# Mutating a nanobody against an Oribacterium DUF4258 protein

The target, a DUF4258 domain-containing protein from Oribacterium: MDLTDIIGFSDSDRILISQHAKNRMFERSINLEDILSCLAECDIIAKYEDDKPFPSCLVLGKDKHGKAIHIVISKNEGYIYLITAYYPNDEIWKEGYRERR

The starting nanobody: QVQLVESGGGLVQAGDSLRLACAASGIPFSELVIGWFRQAPGKEREYIARIGTDGGTTYYADSVKGRYTISRDNAKNTAYLQMNSLKPEDTANYYCAAVGLVRTGPFWRLKRYWGQGTQVTVSS

Folding the sequences together gives this model.
């Protein structure tokens, strides 16, 4: 996995995180390299096209230690907004964390 | 103003060691993911090493694995690349890079920063 591919020069400048989202990352012990690791090699597993103010999607990838992690992102005017990040709960998600139970 | 300044390059013989340093200023160093790249003459820039904010998560390209060690000293705002058992094919301009979060209005933006590079030349 190559960190350069995710955070290619222009893409890294276009990722934005609200203070709220940053606080949630802190509360969940999710740091910058977990986000970068996930976004380097992730799959879109759900799209929320009716989300406001902008459509969002759920991506599945791996954190810096290879643990499955979910990130919700939204795109607007060339920017990627990190909405939230969390480790999926086995009681909610099937094995592989791609589908809800 | 964020700056990354590399140092420690030079001319060495095959088999020698060198230690590169990357000093950062203008942004909290402990929040940076630090990486090293190199570019040999006429070649594409190669991503060779990375160290995460916690210091324990590292990456090495196969071309340098086992010979190079990345580390960081947050008290000195500096990351290091220890290069052992150097070979002529390690000859390149070595670049430090960092990724961090910068406050931008109501948001935090992911930003990548580059150093100017330091030349390493390994003679046979």
């Amino acid at each position: 996995m190559d960190l350069t591919d995710i955070i290619g020069f222009s893409d890294s400048d276009r990722i934005l995180i609200s203070q709220h989202a940053k606080n949630r990352m802190f509360e969940r012990s999710i740091n910058l390299e977990d986000i970068l690791s996930c976004l380097a090699e992730c799959d879109i597993i759900a799209k929320y096209e009716d989300d406001k103010p902008f459509p969002s999607c759920l991506v599945l990838g791996k954190d810096k230690h290879g643990k499955a992690i979910h990130i919700v992102i939204s795109k607007n005017e060339g920017y990627i907004y990190l909405i939230t990040a969390y480790y999926p709960n086995d009681e909610i998600w099937k094995e592989g964390y791609r589908e809800r139970r | 103003q964020v700056q990354l300044v590399e140092s420690g390059g030079g001319l060495v013989q095959a088999g020698d060691s060198l230690r590169l340093a990357c000093a950062a200023s203008g942004i909290p160093f402990s929040e940076l993911v630090i990486g090293w790249f190199r570019q040999a003459p006429g070649k594409e820039r190669e991503y060779i090493a990375r160290i995460g904010t916690d210091g324990g998560t590292t990456y090495y390209a196969d071309s340098v694995k086992g010979r190079y060690t990345i580390s960081r000293d947050n008290a000195k705002n500096t990351a290091y690349l220890q290069m052992n058992s150097l070979k002529p094919e390690d000859t390149a301009n070595y670049y430090c890079a960092a990724v961090g979060l910068v406050r931008t209005g109501p948001f935090w933006r992911l930003k990548r920063y580059w150093g100017q590079g330091t030349q390493v030349t390994v003679s046979s």

In the starting model, the binder's CDR3 loop pairs backbone to backbone with a target strand at Ile15 and Ile17. Binder side chains cover the target's nonpolar Leu16, Leu32 and Leu36 and reach its polar Gln19, Lys22, Glu33 and Lys64. Numbering is sequential along each chain and follows no antibody scheme.

All structures and outcomes here are computed predictions, untested by experiment. Each variant is compared with the parent sequence, meaning the best design so far, and its mutations carry forward only if it comes out ahead.

## K111Y

What happens when tyrosine replaces the binder's Lys111?

Predicted binding is weaker with K111Y. The CDR3 lysine only grazes the target's Ser12 and Asp13, and the variant cannot be placed reliably. Losing a positive charge near the aspartate may be the cost.

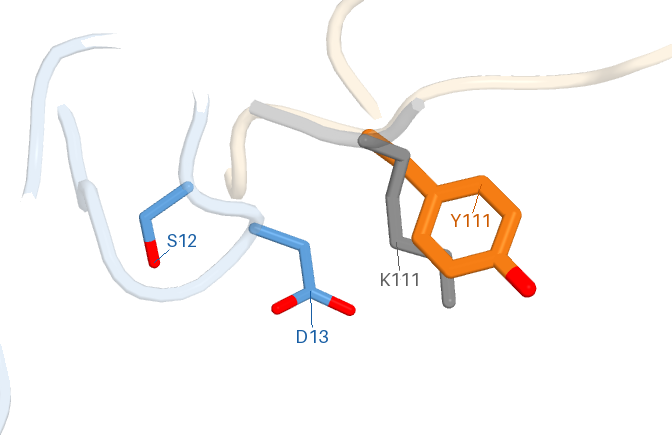
K111Y beside target Ser12 and Asp13, with the old side chain gray, the new one orange and target residues blue. Here and below, any dashes link polar atoms that lie close in one sampled model; the text goes by what most predictions agree on, which may be fewer bonds.

## V99I/F107S/R109K

How do these CDR3 mutations fare together?

V99I/F107S/R109K comes out far behind in the prediction, with no dependable binding geometry. In the parent sequence, Val99 rests on target Leu36, Phe107 covers target Leu16, Ser18 and Tyr81, and Arg109 hydrogen-bonds to the backbone of target Asp13. Serine gives up a broad aromatic surface, but no one mutation can be blamed.

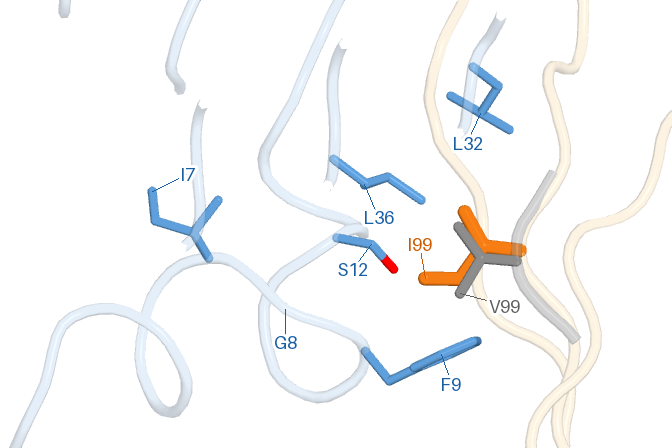
V99I with target residues including Phe9, Leu32 and Leu36.

## R112K

Does it matter which basic residue occupies binder position 112?

R112K leaves predicted binding about the same. The CDR3 arginine skims the target's Gly8, Phe9, Ser12 and Asp13. Lysine hydrogen-bonds to the Phe9 backbone and, through its own backbone, to Asp13, but these bonds bring no net advantage, so arginine stays.

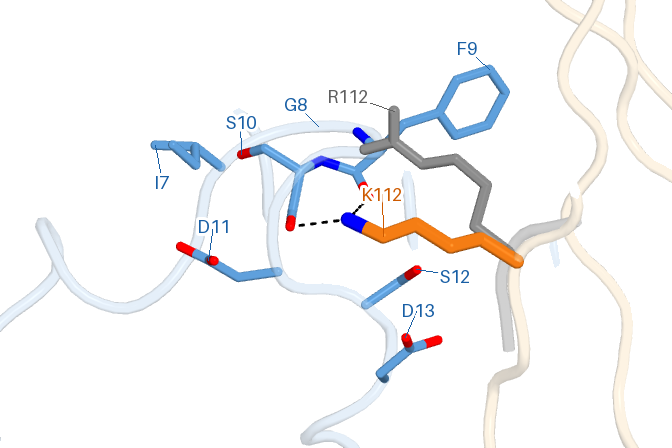
R112K beside the target stretch from Ile7 to Asp13.

## R103K/F107Q/L110N

What if CDR3 becomes more polar?

R103K/F107Q/L110N is a much poorer predicted binder, and its placement is uncertain. In the parent sequence, Arg103 hydrogen-bonds to target Gln19, Phe107 lies over the strand, and Leu110 nestles against target Ser12, Ile15 and Leu32. Amides probably suit the nonpolar parts of this surface poorly, though the individual effects cannot be separated.

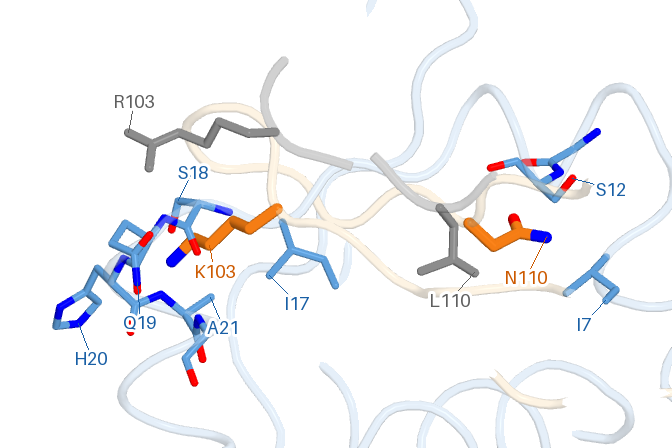
L110N and R103K, laid onto the earlier design's pose, with target residues including Ser12, Ile17 and Gln19.

## T57A/G100V/W108V

What comes of shrinking the binder's Thr57 and Trp108 while enlarging Gly100?

T57A/G100V/W108V is expected to hurt and yields no trustworthy complex. Beforehand, Thr57 leans on target Lys64, Gly100 brushes target Leu32, and Trp108 spreads across target Ile17, Gln19 and Lys22. Valine cannot match the reach of tryptophan, a plausible cause that this variant does not isolate.

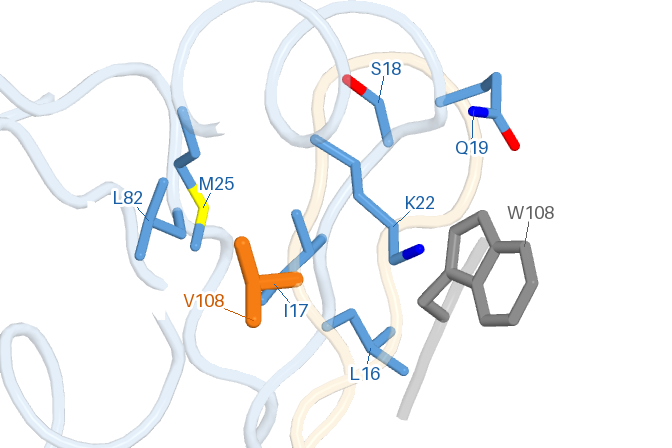
W108V, laid onto the earlier design's pose, with target residues including Ile17, Gln19 and Lys22.

## V33K

How does lysine do at binder position 33 in CDR1?

V33K is computed to be strongly unfavorable. Valine sits against Leu32 and Glu33 on a target helix. Lysine might seem a natural partner for the glutamate, yet the variant finds no convincing position on the target. Burying a charge beside the leucine may cost more than an ion pair could repay.

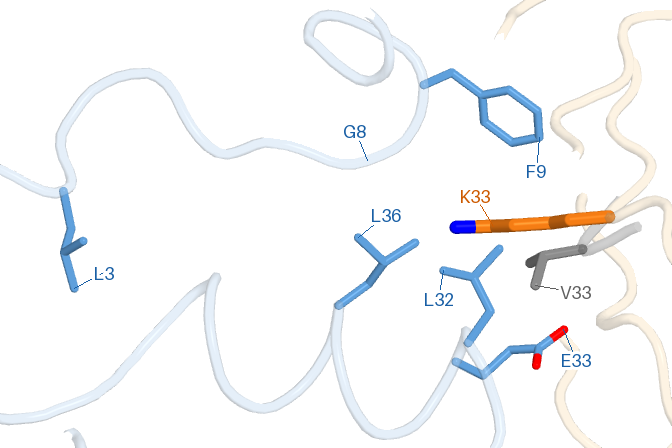
V33K with target residues including Leu32, Glu33 and Leu36.

## T57G/G100V/F107D

What follows when aspartate replaces the binder's Phe107, alongside mutations at 57 and 100?

T57G/G100V/F107D comes out about level in the prediction and is not kept. Gly57 retains only a faint contact with target Lys64, and Val100, like glycine, hardly meets target Leu32. Asp107 gives up packing against target Leu16 and Tyr81, but stays on Ser18 and hydrogen-bonds to the Gln19 backbone. The ring thus appears replaceable, at least in this combination.

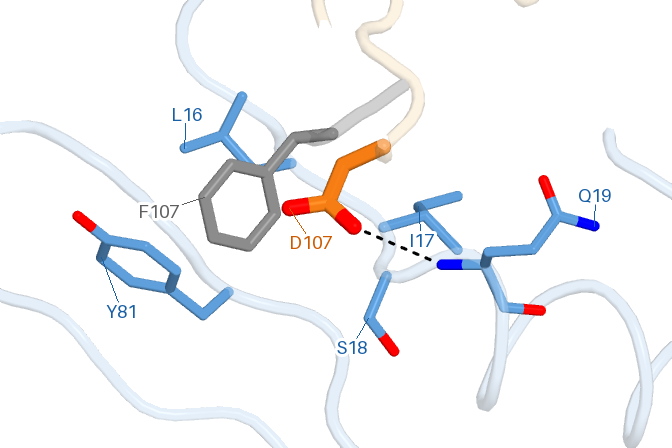
F107D with target Leu16, Ile17, Ser18, Gln19 and Tyr81.

## V33I

What does an extra carbon do at binder position 33?

Predicted binding is stronger with V33I, which enters the parent sequence. Isoleucine contacts the same target residues as valine, Leu32 and Glu33. It probably fills the space against the helix more fully while staying nonpolar, unlike lysine.

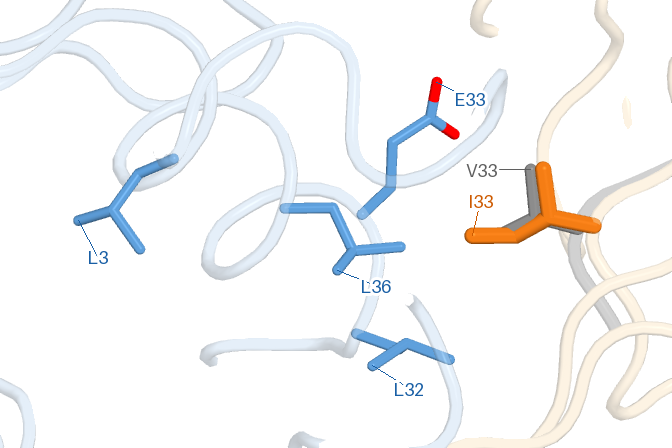
V33I with target Leu3, Leu32, Glu33 and Leu36.

## V99T/R109L/L110I

How does CDR3 respond to threonine at 99, leucine at 109 and isoleucine at 110?

V99T/R109L/L110I is a better predicted binder and becomes the parent sequence. Thr99, like the valine before it, lightly touches target Leu32 and Leu36. Leu109 stays on target Leu16 and trades arginine's hydrogen bond to target Asp13 for packing. Ile110 extends the backbone pairing from target Ile15 to Asp13, and packs against target Ile17 in place of Ser12.

Elsewhere, binder Lys111 gains a salt bridge to target Asp13, while binder Asp54 loses its bridge to target Lys64 and binder Phe37 leaves target Gly8. A closer fit along the strand may outweigh those losses, but the credit belongs to the mutations jointly.

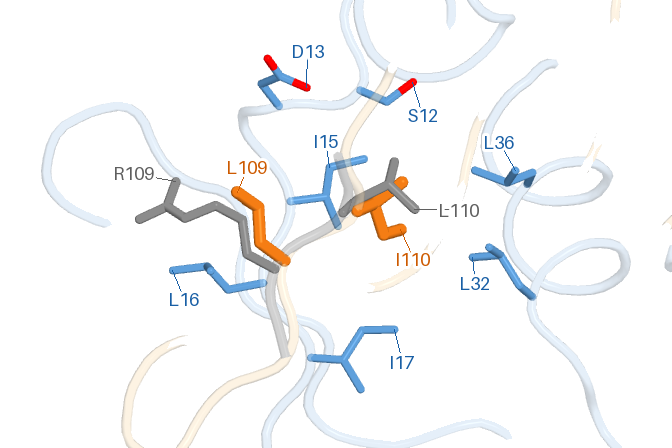
L110I and R109L with target residues including Asp13, Ile15, Leu16 and Ile17.

## I34M/G56S/P106D

What is the effect of one mutation in each CDR?

I34M/G56S/P106D is computed to be roughly neutral and is left out. Binder positions 34 and 56 have no lasting target contact before or after, and both proline and aspartate at 106 merely skim target Ser18 and Gln19. Such peripheral positions presumably have little influence.

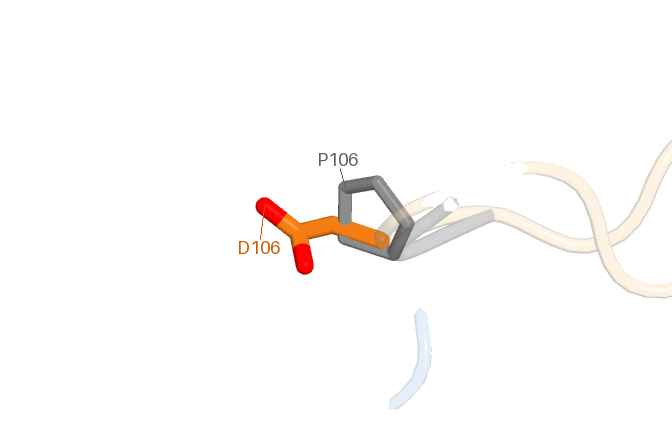
P106D, with no target residue close enough to be drawn.

## G100I

What if the binder's Gly100 gains a branched side chain?

G100I comes out ahead in the prediction and is carried forward. Both residues only brush target Leu32, so direct contact does not explain the gain. Binder Ile33 now reaches target Leu36 as Ile110 lets go of it, and binder Arg50 meets target Ser37. Replacing flexible glycine may steady CDR3 and adjust how the nanobody sits.

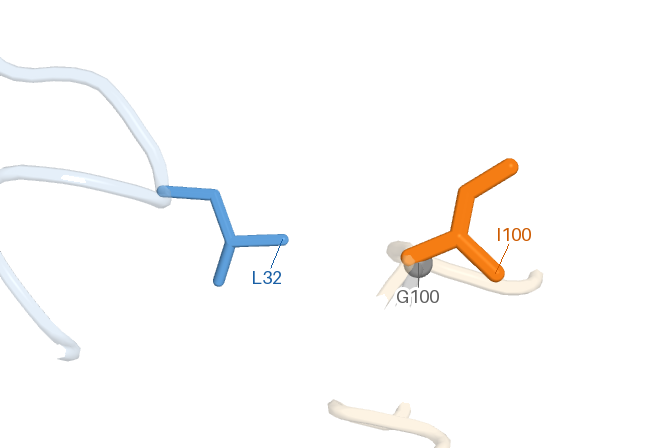
G100I beside target Leu32.

## R50L/T99Y/R103I

What results from swapping two binder arginines for nonpolar residues and Thr99 for tyrosine?

Predicted binding is much weaker for R50L/T99Y/R103I. Leu50 loses arginine's packing against target Ser37, and Ile103 loses a faint contact with target Gln19. Tyr99 keeps target Leu36 and adds Phe9, but binder Leu101 and Lys111 stop packing against target Leu32 and Asp13, respectively. The bulky ring might displace the loop, although either other mutation could contribute.

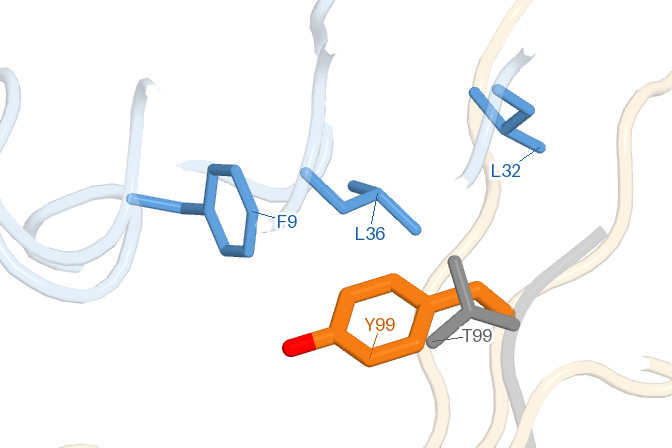
T99Y with target Phe9, Leu32 and Leu36.

## I100Y

How does an aromatic ring compare with isoleucine at binder position 100?

I100Y is computed to be unfavorable. Contact with target Leu32 remains marginal and offers no explanation. Since isoleucine outperforms both glycine and tyrosine, branching near the backbone may matter more than bulk.

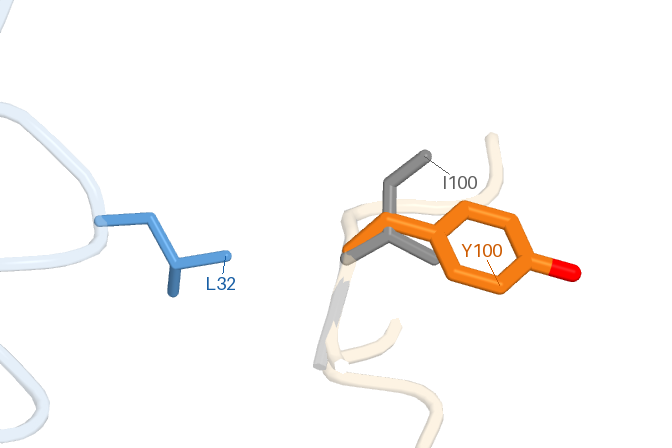
I100Y beside target Leu32.

## L101E

What does a negative charge do in place of the binder's Leu101?

L101E is expected to hurt badly. Leucine lies against target Lys22 and Leu32. Glutamate forms a salt bridge with that lysine and still touches Leu32. Meanwhile, binder Trp108 loses its hydrogen bond to target Gln19, and binder Arg112 gains one to the backbone of target Ser10. The new bonds likely cannot pay for stripping water from a carboxylate beside a nonpolar residue.

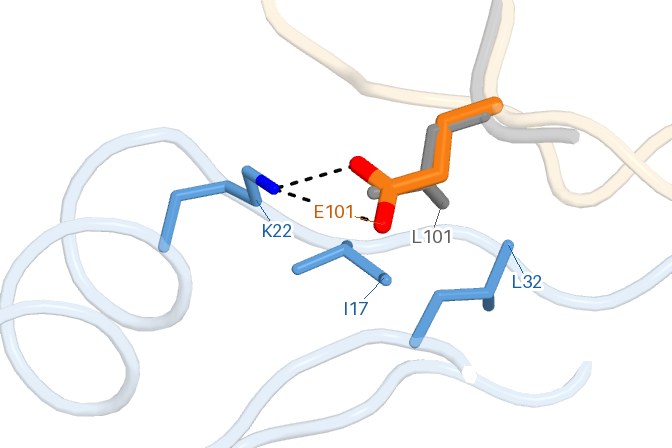
L101E with target Ile17, Lys22 and Leu32.

## G52A/T57A/L101V

How do two CDR2 alanines combine with valine at binder position 101?

G52A/T57A/L101V falls far behind in the prediction, without a well-defined complex. In the parent sequence, Gly52 grazes target Glu33, Thr57 rests on target Lys64, and Leu101 spans target Lys22 and Leu32. Valine may be too short, or Ala52 may crowd the helix, but the cause is unresolved.

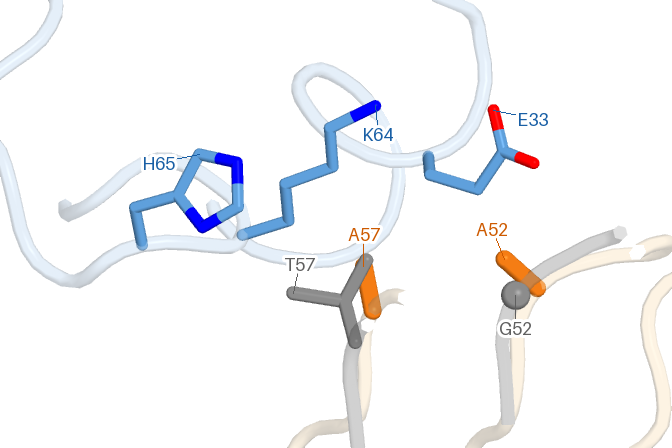
T57A and G52A with target Glu33, Lys64 and His65.

## K111H

What changes with histidine at binder position 111?

K111H makes a poorer predicted binder. Histidine still packs against target Asp13, but a hydrogen bond replaces lysine's salt bridge. A new bond from binder Arg112 to the backbone of target Ser10 does not compensate. Histidine is mostly uncharged at neutral pH, so this result, like K111Y, suggests that the positive charge matters.

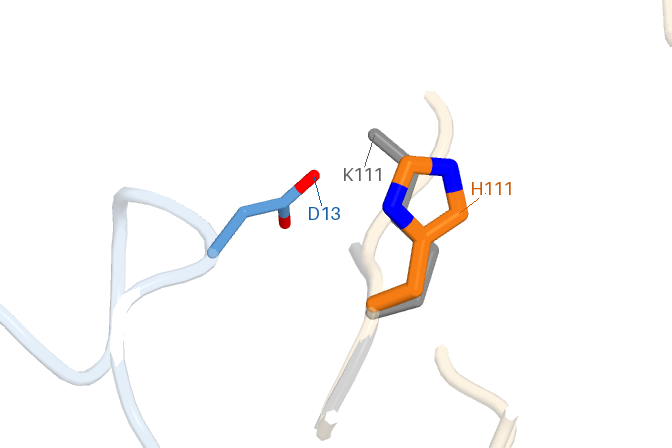
K111H beside target Asp13.

## R103N

Does asparagine at binder position 103 make a difference?

Predicted binding is essentially unchanged by R103N, so arginine remains. In this parent sequence Arg103 only just reaches target Gln19, and asparagine makes no persistent contact. There seems to be little to lose here.

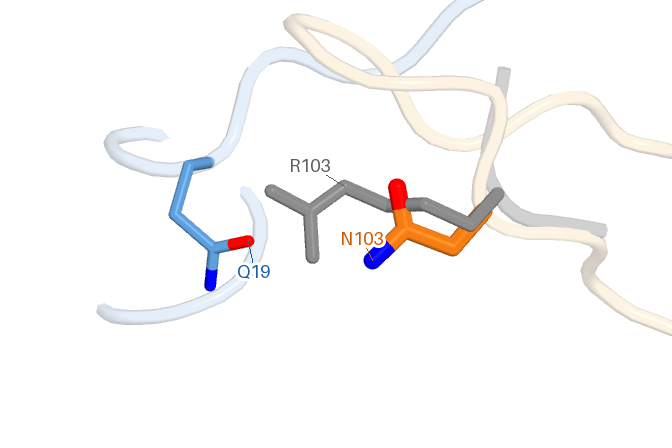
R103N beside target Gln19.

## T99I

How does isoleucine compare with the binder's Thr99?

T99I comes out behind in the prediction. Both residues rest on target Leu36. The variant even adds packing between binder Ile110 and that leucine, plus hydrogen bonds from binder Thr53 and Arg112 to target Glu33 and Ser10, respectively. The contacts do not account for the loss, though a smaller side chain may simply fit better.

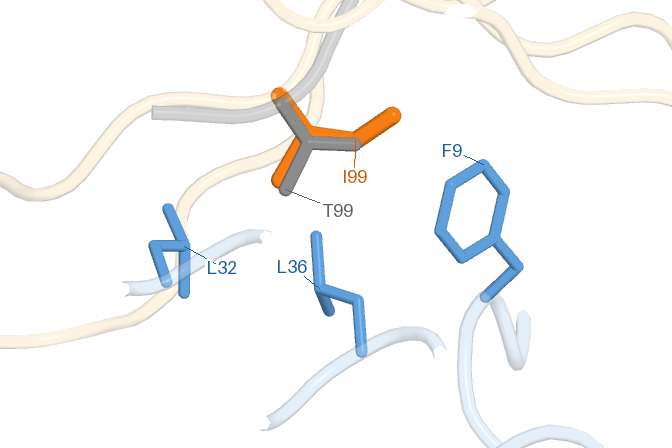
T99I with target Phe9, Leu32 and Leu36.

## V33I/V99T/G100I/R109L/L110I

Which design is best overall?

The one carrying V33I/V99T/G100I/R109L/L110I, whose predicted binding is far stronger than at the start and whose interface is modelled with confidence.

Its sequence: QVQLVESGGGLVQAGDSLRLACAASGIPFSELIIGWFRQAPGKEREYIARIGTDGGTTYYADSVKGRYTISRDNAKNTAYLQMNSLKPEDTANYYCAATILVRTGPFWLIKRYWGQGTQVTVSS

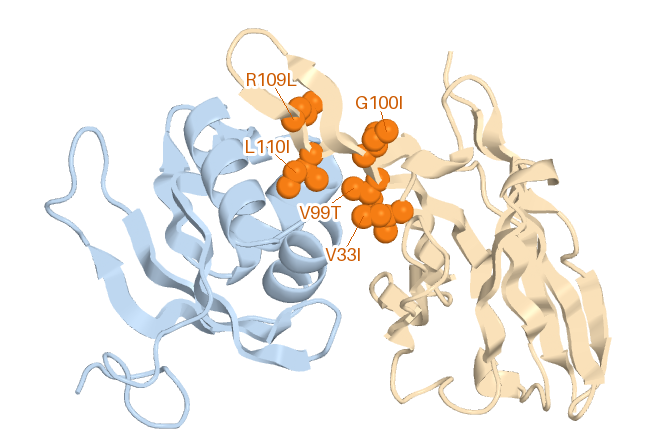
The whole final complex, with the target pale blue, the binder pale orange and side chains that differ from the start as orange spheres.

## What does this target want from a binder?

The predictions favor a CDR3 that pairs with the target strand, joining the backbones of binder Trp108 and Ile110 to target Ile17 and Ile15. Alongside, binder Phe107 and Leu109 cover target Leu16, although the ring at 107 may be dispensable. Positive side chains suit the neighboring acidic patch, where binder Lys111 and Arg112 form salt bridges with target Asp13 and Asp11.

Around the target's Leu32 and Leu36, the favored binder residues are the medium-sized, nonpolar Ile33, Leu101 and Ile110, together with a compact Thr99. Isoleucine is preferred at binder position 100, perhaps for loop shape. From CDR2, Arg50 and Thr57 add packing against target Ser37 and Lys64.

The predictions argue against lysine at binder position 33 and glutamate at 101, even though each has an opposite charge nearby. They also disfavor isoleucine at 99, tyrosine at 100 and loss of the positive charge at 111.